A binder for this site on Protease II, from Enterobacteriaceae, faces a mixed chemical problem. The target's strands display valine, isoleucine and aromatic side chains, while the adjoining loops carry lysines and other polar groups. Covering a nonpolar surface is generally favorable, but any polar group that loses its water along the way needs a new partner.

Target sequence: MGGMAITPDNTIMALAEDFLSRRQYGIRFRNLETGNWYPELLDNVEPSFVWANDSWTFYYVRKHPVTLLPYQVWRHAIGTPASQDKLIYEKKTIPITSACIKRPRSTM

Starting design, a minibinder of 70 residues: DSNTENVIALMRMVARFMIEDGDFSSFDEFKAELIEALTGSEDDELVREILEEFIRVLEEAQREARERQQ

Structure prediction before any mutation:
């Protein structure tokens, strides 16, 4: 199950869908005036997102590819390739394999 | 409205990230990003709610940082 959000001007719908029923959400956008879908796909996302008031700027949350936990917030301009999105925040402390965290503290 | 709820939820998520990171240096920039994105709405209530959440996040973070120093 995903989510849906419509722009403040009611012209664009964001739809978050779970592709292949693997909890791998993607977000697509539909122009509600024409009925056509925009070409870009935002993949590996949480269904957590925000429309800016200008109705063409979209904020979304991506999941870490290994832990599948939310870790990045991005900004997207509708109708542009997702590769051009701006990273707004990235969580720095990510629970990763023990190979990256190998320093047990000495006790006191 | 539901967009207001989504903005607050996003703010809380980023605040949680910063708490877990122990680093709030980018929080003001993130807050300004969201306020600018929403300013044309003329929704002063939304701006106020964002600012109130910022205060709560800072208070929580200060408490947690103090606990780590103990």
């Amino acid at each position: 199950m995903g989510g849906m959000a419509i722009t403040p001007d009611n012209t664009i719908m964001a739809l978050a869908e779970d592709f292949l029923s693997r909890r791998q959400y993607g977000i697509r956008f539909r122009n509600l005036e024409t009925g056509n879908w925009y070409p870009e796909l935002l993949d590996n996302v949480e269904p957590s997102f925000v429309w800016a008031n200008d109705s063409w700027t979209f904020y979304y949350v991506r999941k870490h590819p290994v832990t599948l936990l939310p870790y990045q917030v991005w900004r997207h301009a509708i109708g542009t390739p997702a590769s051009q999105d701006k990273l707004i925040y990235e969580k720095k402390t990510i629970p990763i394999t023990s190979a990256c965290i190998k320093r047990p503290r000495s006790t006191m | 409205d539901s967009n207001t709820e989504n903005v607050i939820a996003l703010m809380r998520m980023v605040a949680r990230f910063m708490i877990e990171d122990g680093d709030f240096s980018s929080f003001d920039e993130f807050k300004a990003e969201l306020i600018e994105a929403l300013t044309g709405s003329e929704d002063d209530e939304l701006v106020r709610e964002i600012l109130e959440e910022f205060i709560r996040v800072l208070e929580e973070a200060q408490r947690e940082a103090r606990e780590r120093q103990q």

Structures and outcomes here are computed rather than measured, with each edit judged by how a structure prediction model scores the interface.

At the start, the binder's first helix lays Leu10, Met13, Phe17 and Met18 across a target surface that includes Val50, Val61, Pro70 and Tyr89. Its second helix meets target Tyr59 and Ile88. Every edit is made in the binder, and each trial is compared with the baseline, the best design so far.

Trial 1. What happens when M18K and E20K put two lysines on the first helix?

Prediction: The pair ranks far worse, and the baseline stays. Binder Met18 originally rests on target Tyr89, while Glu20 forms a salt bridge with target Lys91. The variant cannot be placed reliably, so its contacts are unknown. Adding charge to a nonpolar contact and setting lysine against lysine are both plausible costs, but this trial cannot separate them.

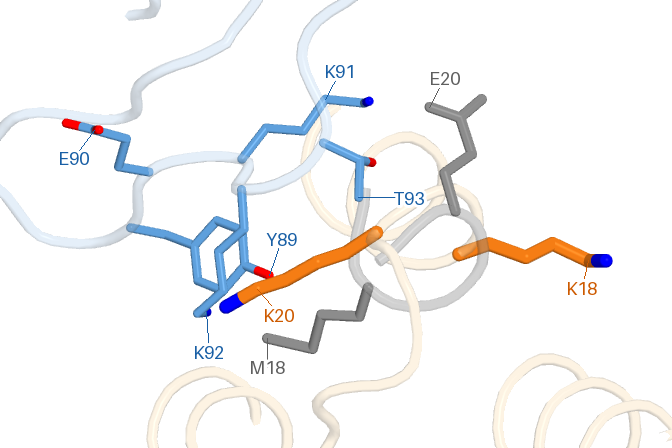
M18K and E20K overlaid on the earlier pose, with old side chains in gray, new ones in orange, and target Tyr89 through Thr93 in blue. Here and below, any dashes link polar atoms that lie close in one sampled model; the text follows the consensus of the predictions, so the two can differ.

Trial 2. How does D21I, at the end of the first helix, fare?

Prediction: It is predicted to weaken binding greatly and is dropped. Binder Asp21 hydrogen-bonds to target Tyr89 and Thr93, and to the backbone of Lys92 and Thr93. An isoleucine side chain can make none of these bonds, which probably explains the loss, although the variant yields no trustworthy pose to inspect.

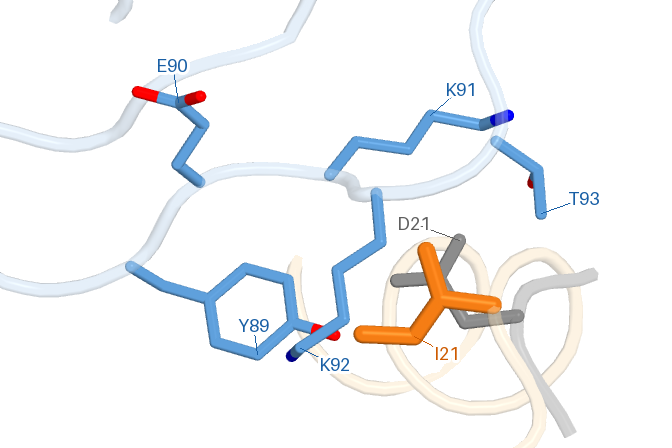
D21I overlaid on the earlier pose, beside target Tyr89 through Thr93.

Trial 3. What does L38M do in the second helix?

Prediction: The ranking is about the same, so leucine stays. Both side chains only graze target Asn53, and exchanging one nonpolar residue for another apparently matters little at so light a contact.

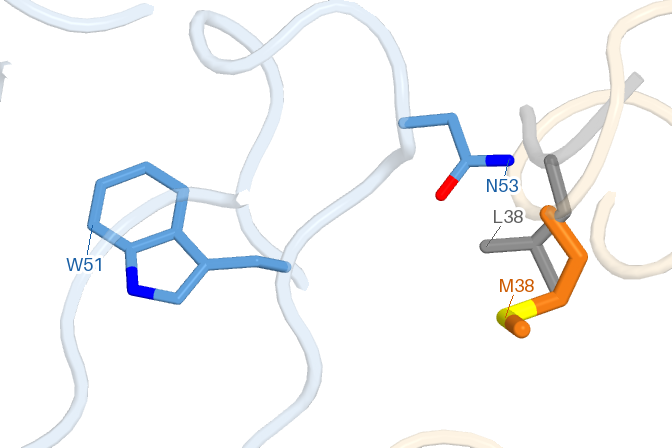
L38M near target Trp51 and Asn53.

Trial 4. What follows from Q69R in the third helix?

Prediction: The variant is level with the baseline and is not kept. Neither glutamine nor arginine makes lasting contact with the target, so the added charge seems to have no partner.

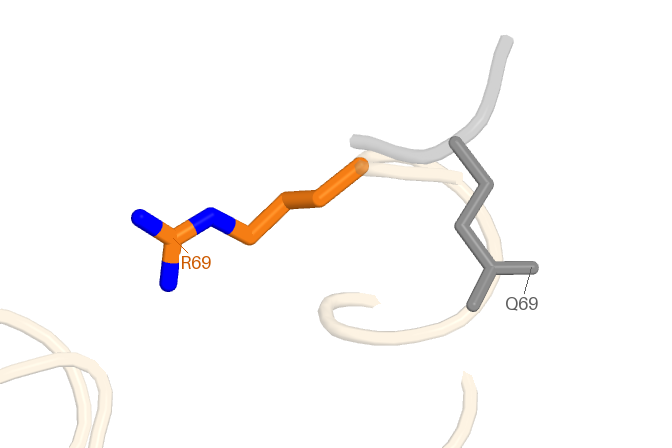
Q69R with the old binder overlaid on the new pose and no target residue close enough to draw.

Trial 5. How does the design respond to S26A in the second helix?

Prediction: It is essentially unchanged by the score, and serine remains. Alanine lies against target Tyr89 just as serine does, suggesting that this contact does not need the hydroxyl.

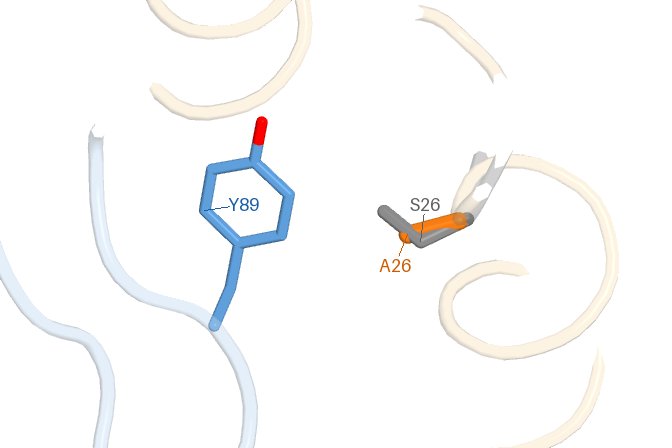
S26A beside target Tyr89.

Trial 6. What is the effect of A37N, farther along that helix?

Prediction: There is no clear predicted gain or loss, so alanine stays. Binder Ala37 nestles against target Ala52 and Tyr59. Asparagine trades that packing for a hydrogen bond to Tyr59 and keeps the backbone bond to target Asn53. The exchange may be roughly even.

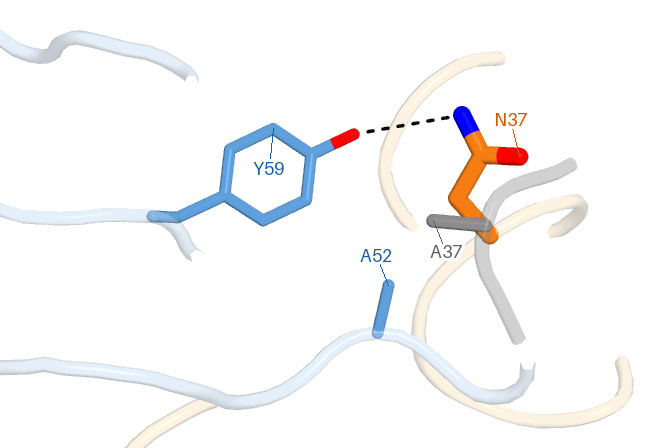
A37N with target Ala52 and Tyr59.

Trial 7. What comes of F30D in the middle of the second helix?

Prediction: The result is a large predicted loss, and the edit is discarded. Binder Phe30 presses on target Ile88, whereas aspartate forms a salt bridge with target Lys86. Binder Glu33 and Ala37 also lose their contacts with target Tyr59. The new charge pair apparently cannot replace nonpolar packing that helps seat the helix.

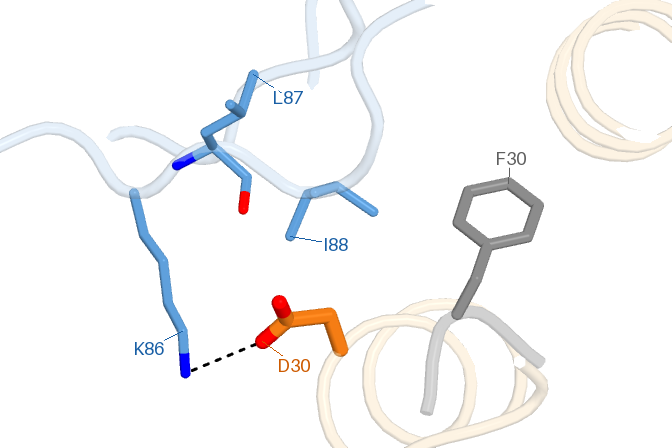
F30D with target Lys86, Leu87 and Ile88, the old binder overlaid on the new pose.

Trial 8. How do N3R and M18F, toward opposite ends of the first helix, fare together?

Prediction: The pair is predicted to strengthen binding, and both edits enter the baseline. Binder Arg3 keeps asparagine's hydrogen bond to the backbone of target Trp51 and adds one to Asn53. Binder Phe18, like methionine, rests on target Tyr89. Elsewhere, binder Asp23, Leu34 and Leu38 gain packing on target Lys92, Tyr59 and Val50, respectively, while binder Leu10 leaves target Val73 and binder Ala37 leaves target Ala52. Arginine's reach or the aromatic pairing could help, but neither edit can be credited alone.

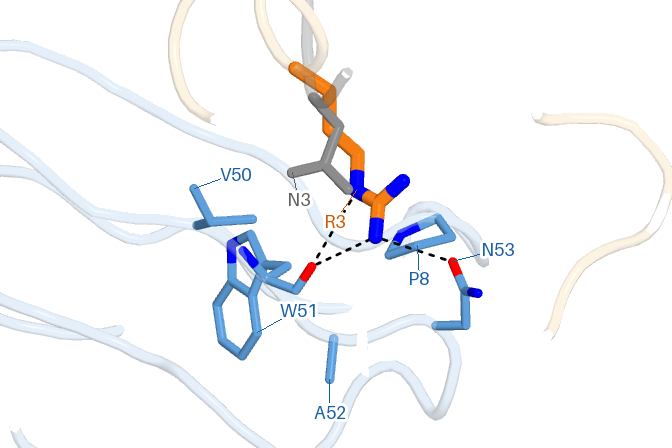
N3R with target Pro8 and Val50 through Asn53.

Trial 9. What does L10F do in the middle of the first helix?

Prediction: This design is superior by the score and becomes the baseline. Binder Leu10 packs only against target Val50, but phenylalanine also reaches Phe49, Tyr59, Val61 and Val73. Binder Phe17 gains contact with target Val61 and Val73, and binder Arg3 with target Pro8. The larger ring seems to cover the nonpolar strands more fully, outweighing the contacts that binder Asn6 and Val7 lose with target Phe49 and Val50.

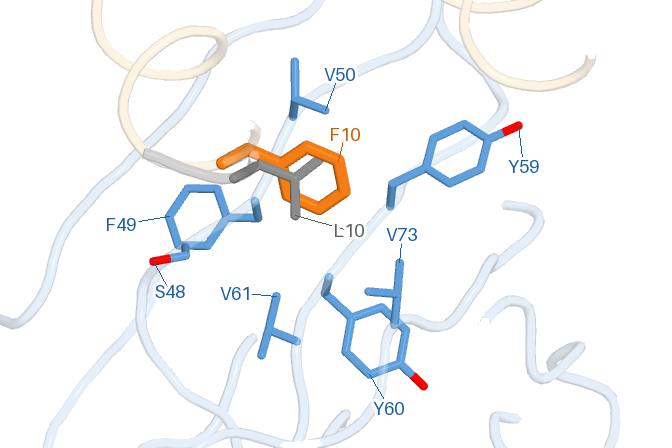
L10F among target Ser48, Phe49, Val50, Tyr59, Tyr60, Val61 and Val73.

Trial 10. What happens when N6Q lengthens a side chain on the first helix?

Prediction: It ranks about even and is not carried forward. Binder Asn6 only brushes target Met4, Ala5 and Phe49, while glutamine settles against Ala5 and Val50. Binder Asp44 loses its hydrogen bond to target Asn53, which may offset the closer fit.

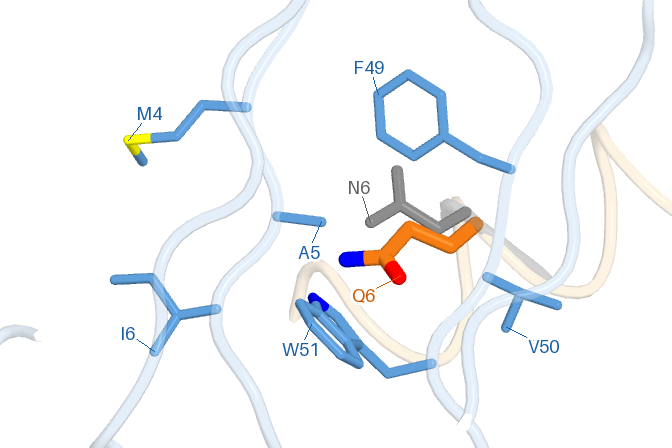
N6Q with target Met4, Ala5, Ile6, Phe49, Val50 and Trp51.

Trial 11. How does A9Y, one turn along, compare?

Prediction: Modelled binding is much the same, and alanine stays. Binder Ala9 skims target Ser48. Tyrosine hydrogen-bonds to that residue through its own backbone, so the added ring appears to find nothing useful to cover.

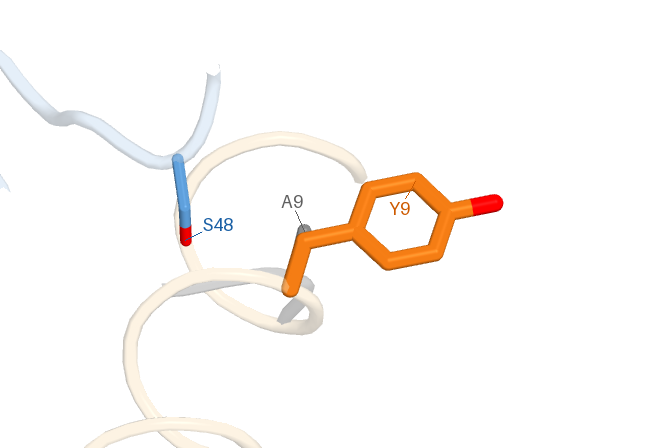
A9Y beside target Ser48.

Trial 12. What is the outcome of E33F in the second helix?

Prediction: The variant is far inferior by the score and is set aside. Binder Glu33 packs against and hydrogen-bonds to target Tyr59, and forms a salt bridge with target Arg75. Phenylalanine lies on target Tyr59 and Ile88 without either polar link, and binder Leu34 loses contact with Tyr59. A bulky ring may disturb the neighboring packing as well as leaving these polar groups unpaired.

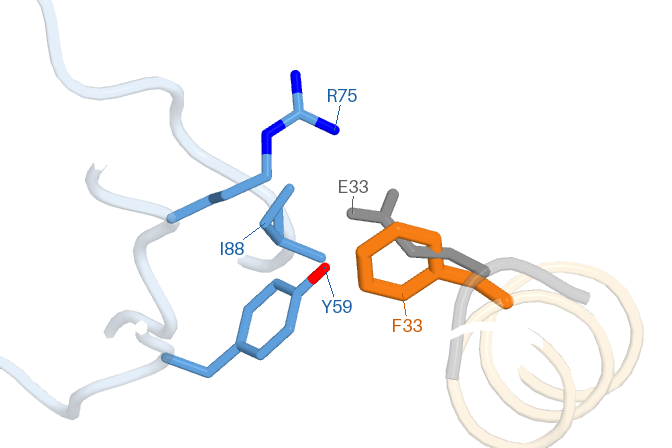
E33F with target Tyr59, Arg75 and Ile88.

Trial 13. What happens when R3E reverses a charge at the start of the first helix?

Prediction: The design is predicted to bind far worse, so arginine stays. Binder Arg3 leans on target Pro8 and hydrogen-bonds to Asn53 and the Trp51 backbone. Glutamate loses all of this and scarcely reaches target Ile6. Unlike asparagine and arginine, its charged side chain cannot donate a hydrogen bond, which may be the key difference.

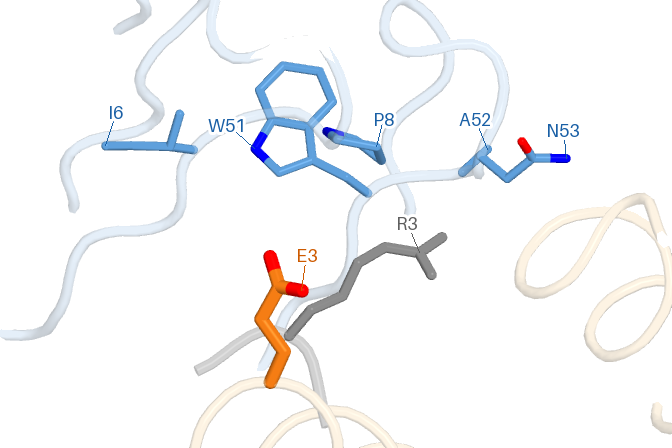
R3E with target Ile6, Pro8, Trp51, Ala52 and Asn53.

Trial 14. How does D21Y fare at that helix's other end?

Prediction: It ranks worse, and aspartate is retained. Tyrosine still touches target Lys91 but gives up aspartate's salt bridge to it, along with the hydrogen bonds to target Tyr89, Lys92 and Thr93. Binder Glu20 also loses its hold on Lys91. As with isoleucine, the likely problem is removing a compact carboxylate that suits this target loop.

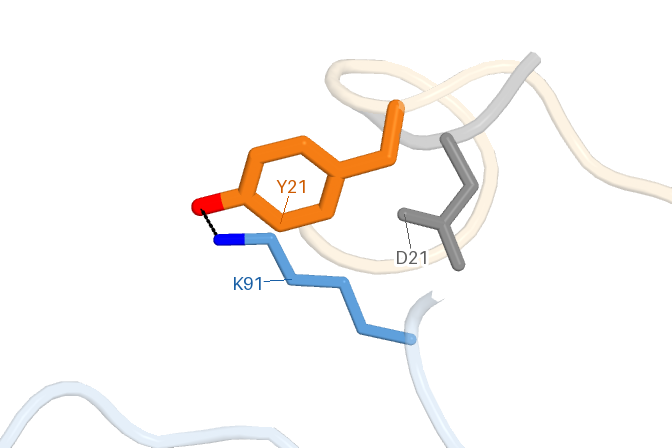
D21Y beside target Lys91, the old binder overlaid on the new pose.

Trial 15. What do A15N in the first helix and L38F in the second do together?

Prediction: The ranking hardly moves, and neither is kept. Binder position 15 has no stable target contact either way. At position 38, phenylalanine repeats leucine's packing on target Val50 and its backbone bond to target Asn53. Some contacts shift elsewhere, but the larger ring finds no new partner.

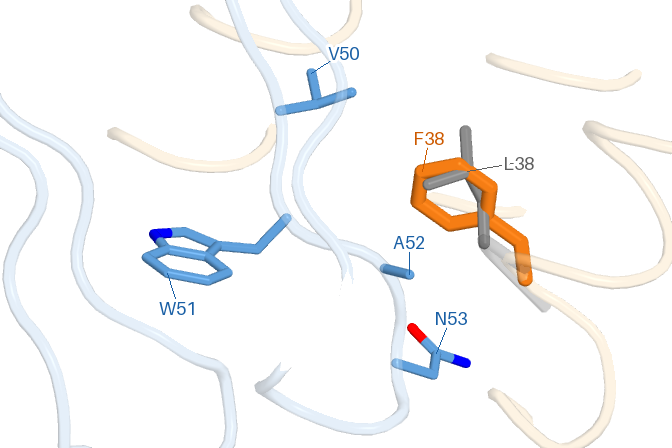
L38F with target Val50 through Asn53.

Trial 16. What results from F17M in the first helix combined with E33S in the second?

Prediction: Together they are predicted to weaken binding, leaving the baseline in place. Methionine keeps most of the contacts of binder Phe17, exchanging target Val61 for Gln72. Serine loses glutamate's links to target Tyr59 and Arg75, and the salt bridge from binder Asp21 to target Lys91 also disappears. Either edit, or both, could be responsible.

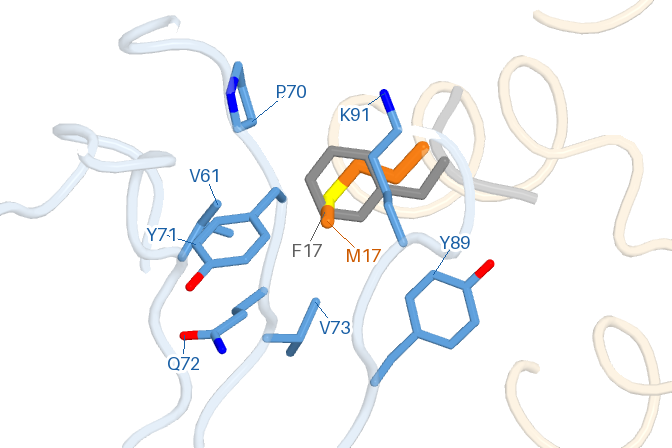
F17M with target Val61, Pro70 through Val73, Tyr89 and Lys91.

Trial 17. What does F18E do in the first helix?

Prediction: It brings a large predicted loss, so phenylalanine stays. The ring rests on target Tyr89, which glutamate hardly contacts. Binder Phe10, Asp21 and Asp23 also lose interactions with target Val73, Lys91 and Lys92, respectively. Since methionine and phenylalanine both pack here, the position appears to prefer a nonpolar side chain.

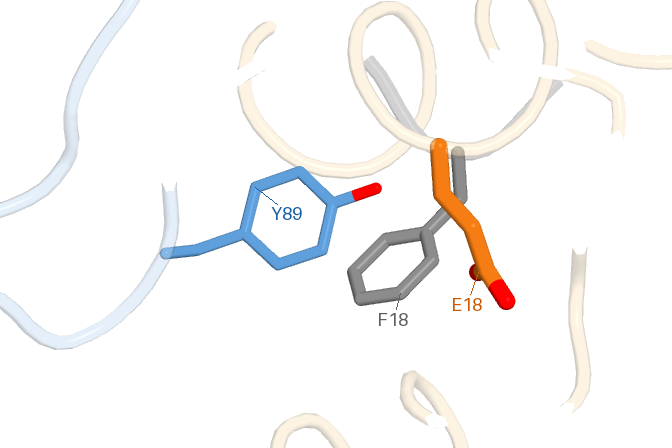
F18E beside target Tyr89.

Trial 18. How does the combination of F17L and E33A compare?

Prediction: It roughly ties with the baseline and is not adopted. Leucine keeps the packing on target Pro70, Tyr71 and Tyr89 but loses Val61, Val73 and Lys91, and alanine makes no lasting target contact. Binder Met13 and Arg16 gain contacts with target Ser48 and Pro70, respectively. The salt bridge from binder Glu33 thus seems dispensable, at least in this pairing. The contacts do not explain why this pair holds level when F17M with E33S does not.

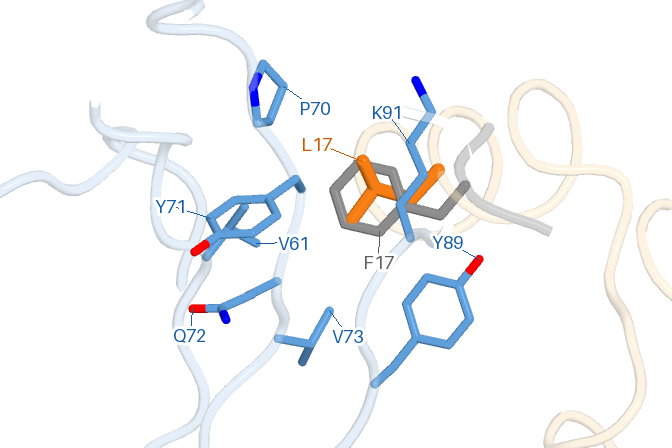
F17L with target Val61, Pro70 through Val73, Tyr89 and Lys91.

The best design overall comes from trial 9 and carries N3R, L10F and M18F. It ranks far better than the start, and its interface is predicted with confidence.

Final sequence: DSRTENVIAFMRMVARFFIEDGDFSSFDEFKAELIEALTGSEDDELVREILEEFIRVLEEAQREARERQQ

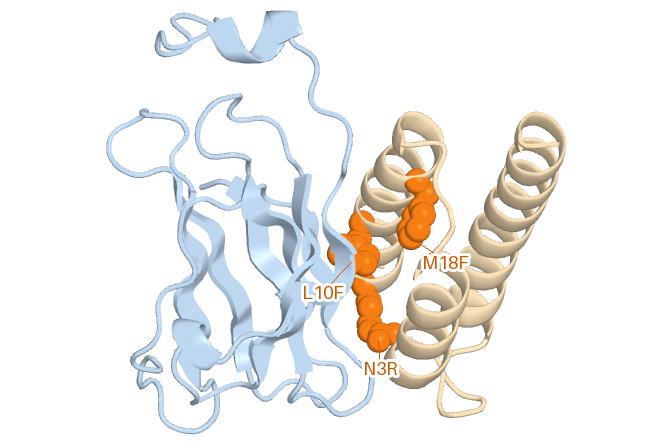
The whole final complex, with the target in pale blue, the binder in pale orange, and the side chains from N3R, L10F and M18F as orange spheres.

For this target, the predictions favor a nonpolar center with polar anchors at either end. Phenylalanine at binder position 10, the only gain traced to a single edit, covers the strands around target Val50, Val61 and Val73. Binder positions 18 and 30 favor large nonpolar side chains against target Tyr89 and Ile88. At one end, binder position 3 favors a hydrogen-bond donor such as arginine for the target's Trp51 backbone and Asn53. At the other, binder position 21 favors aspartate for the target loop from Lys91 to Thr93.

Glutamate suits binder position 33, though alanine is tolerated alongside leucine at 17, and the edits tried at 6, 9, 15, 26, 37, 38 and 69 make little difference. The predictions argue against acidic residues at binder positions 3, 18 and 30, lysines at 18 and 20 together, a bulky ring at 33, and nonpolar or aromatic replacements for Asp21.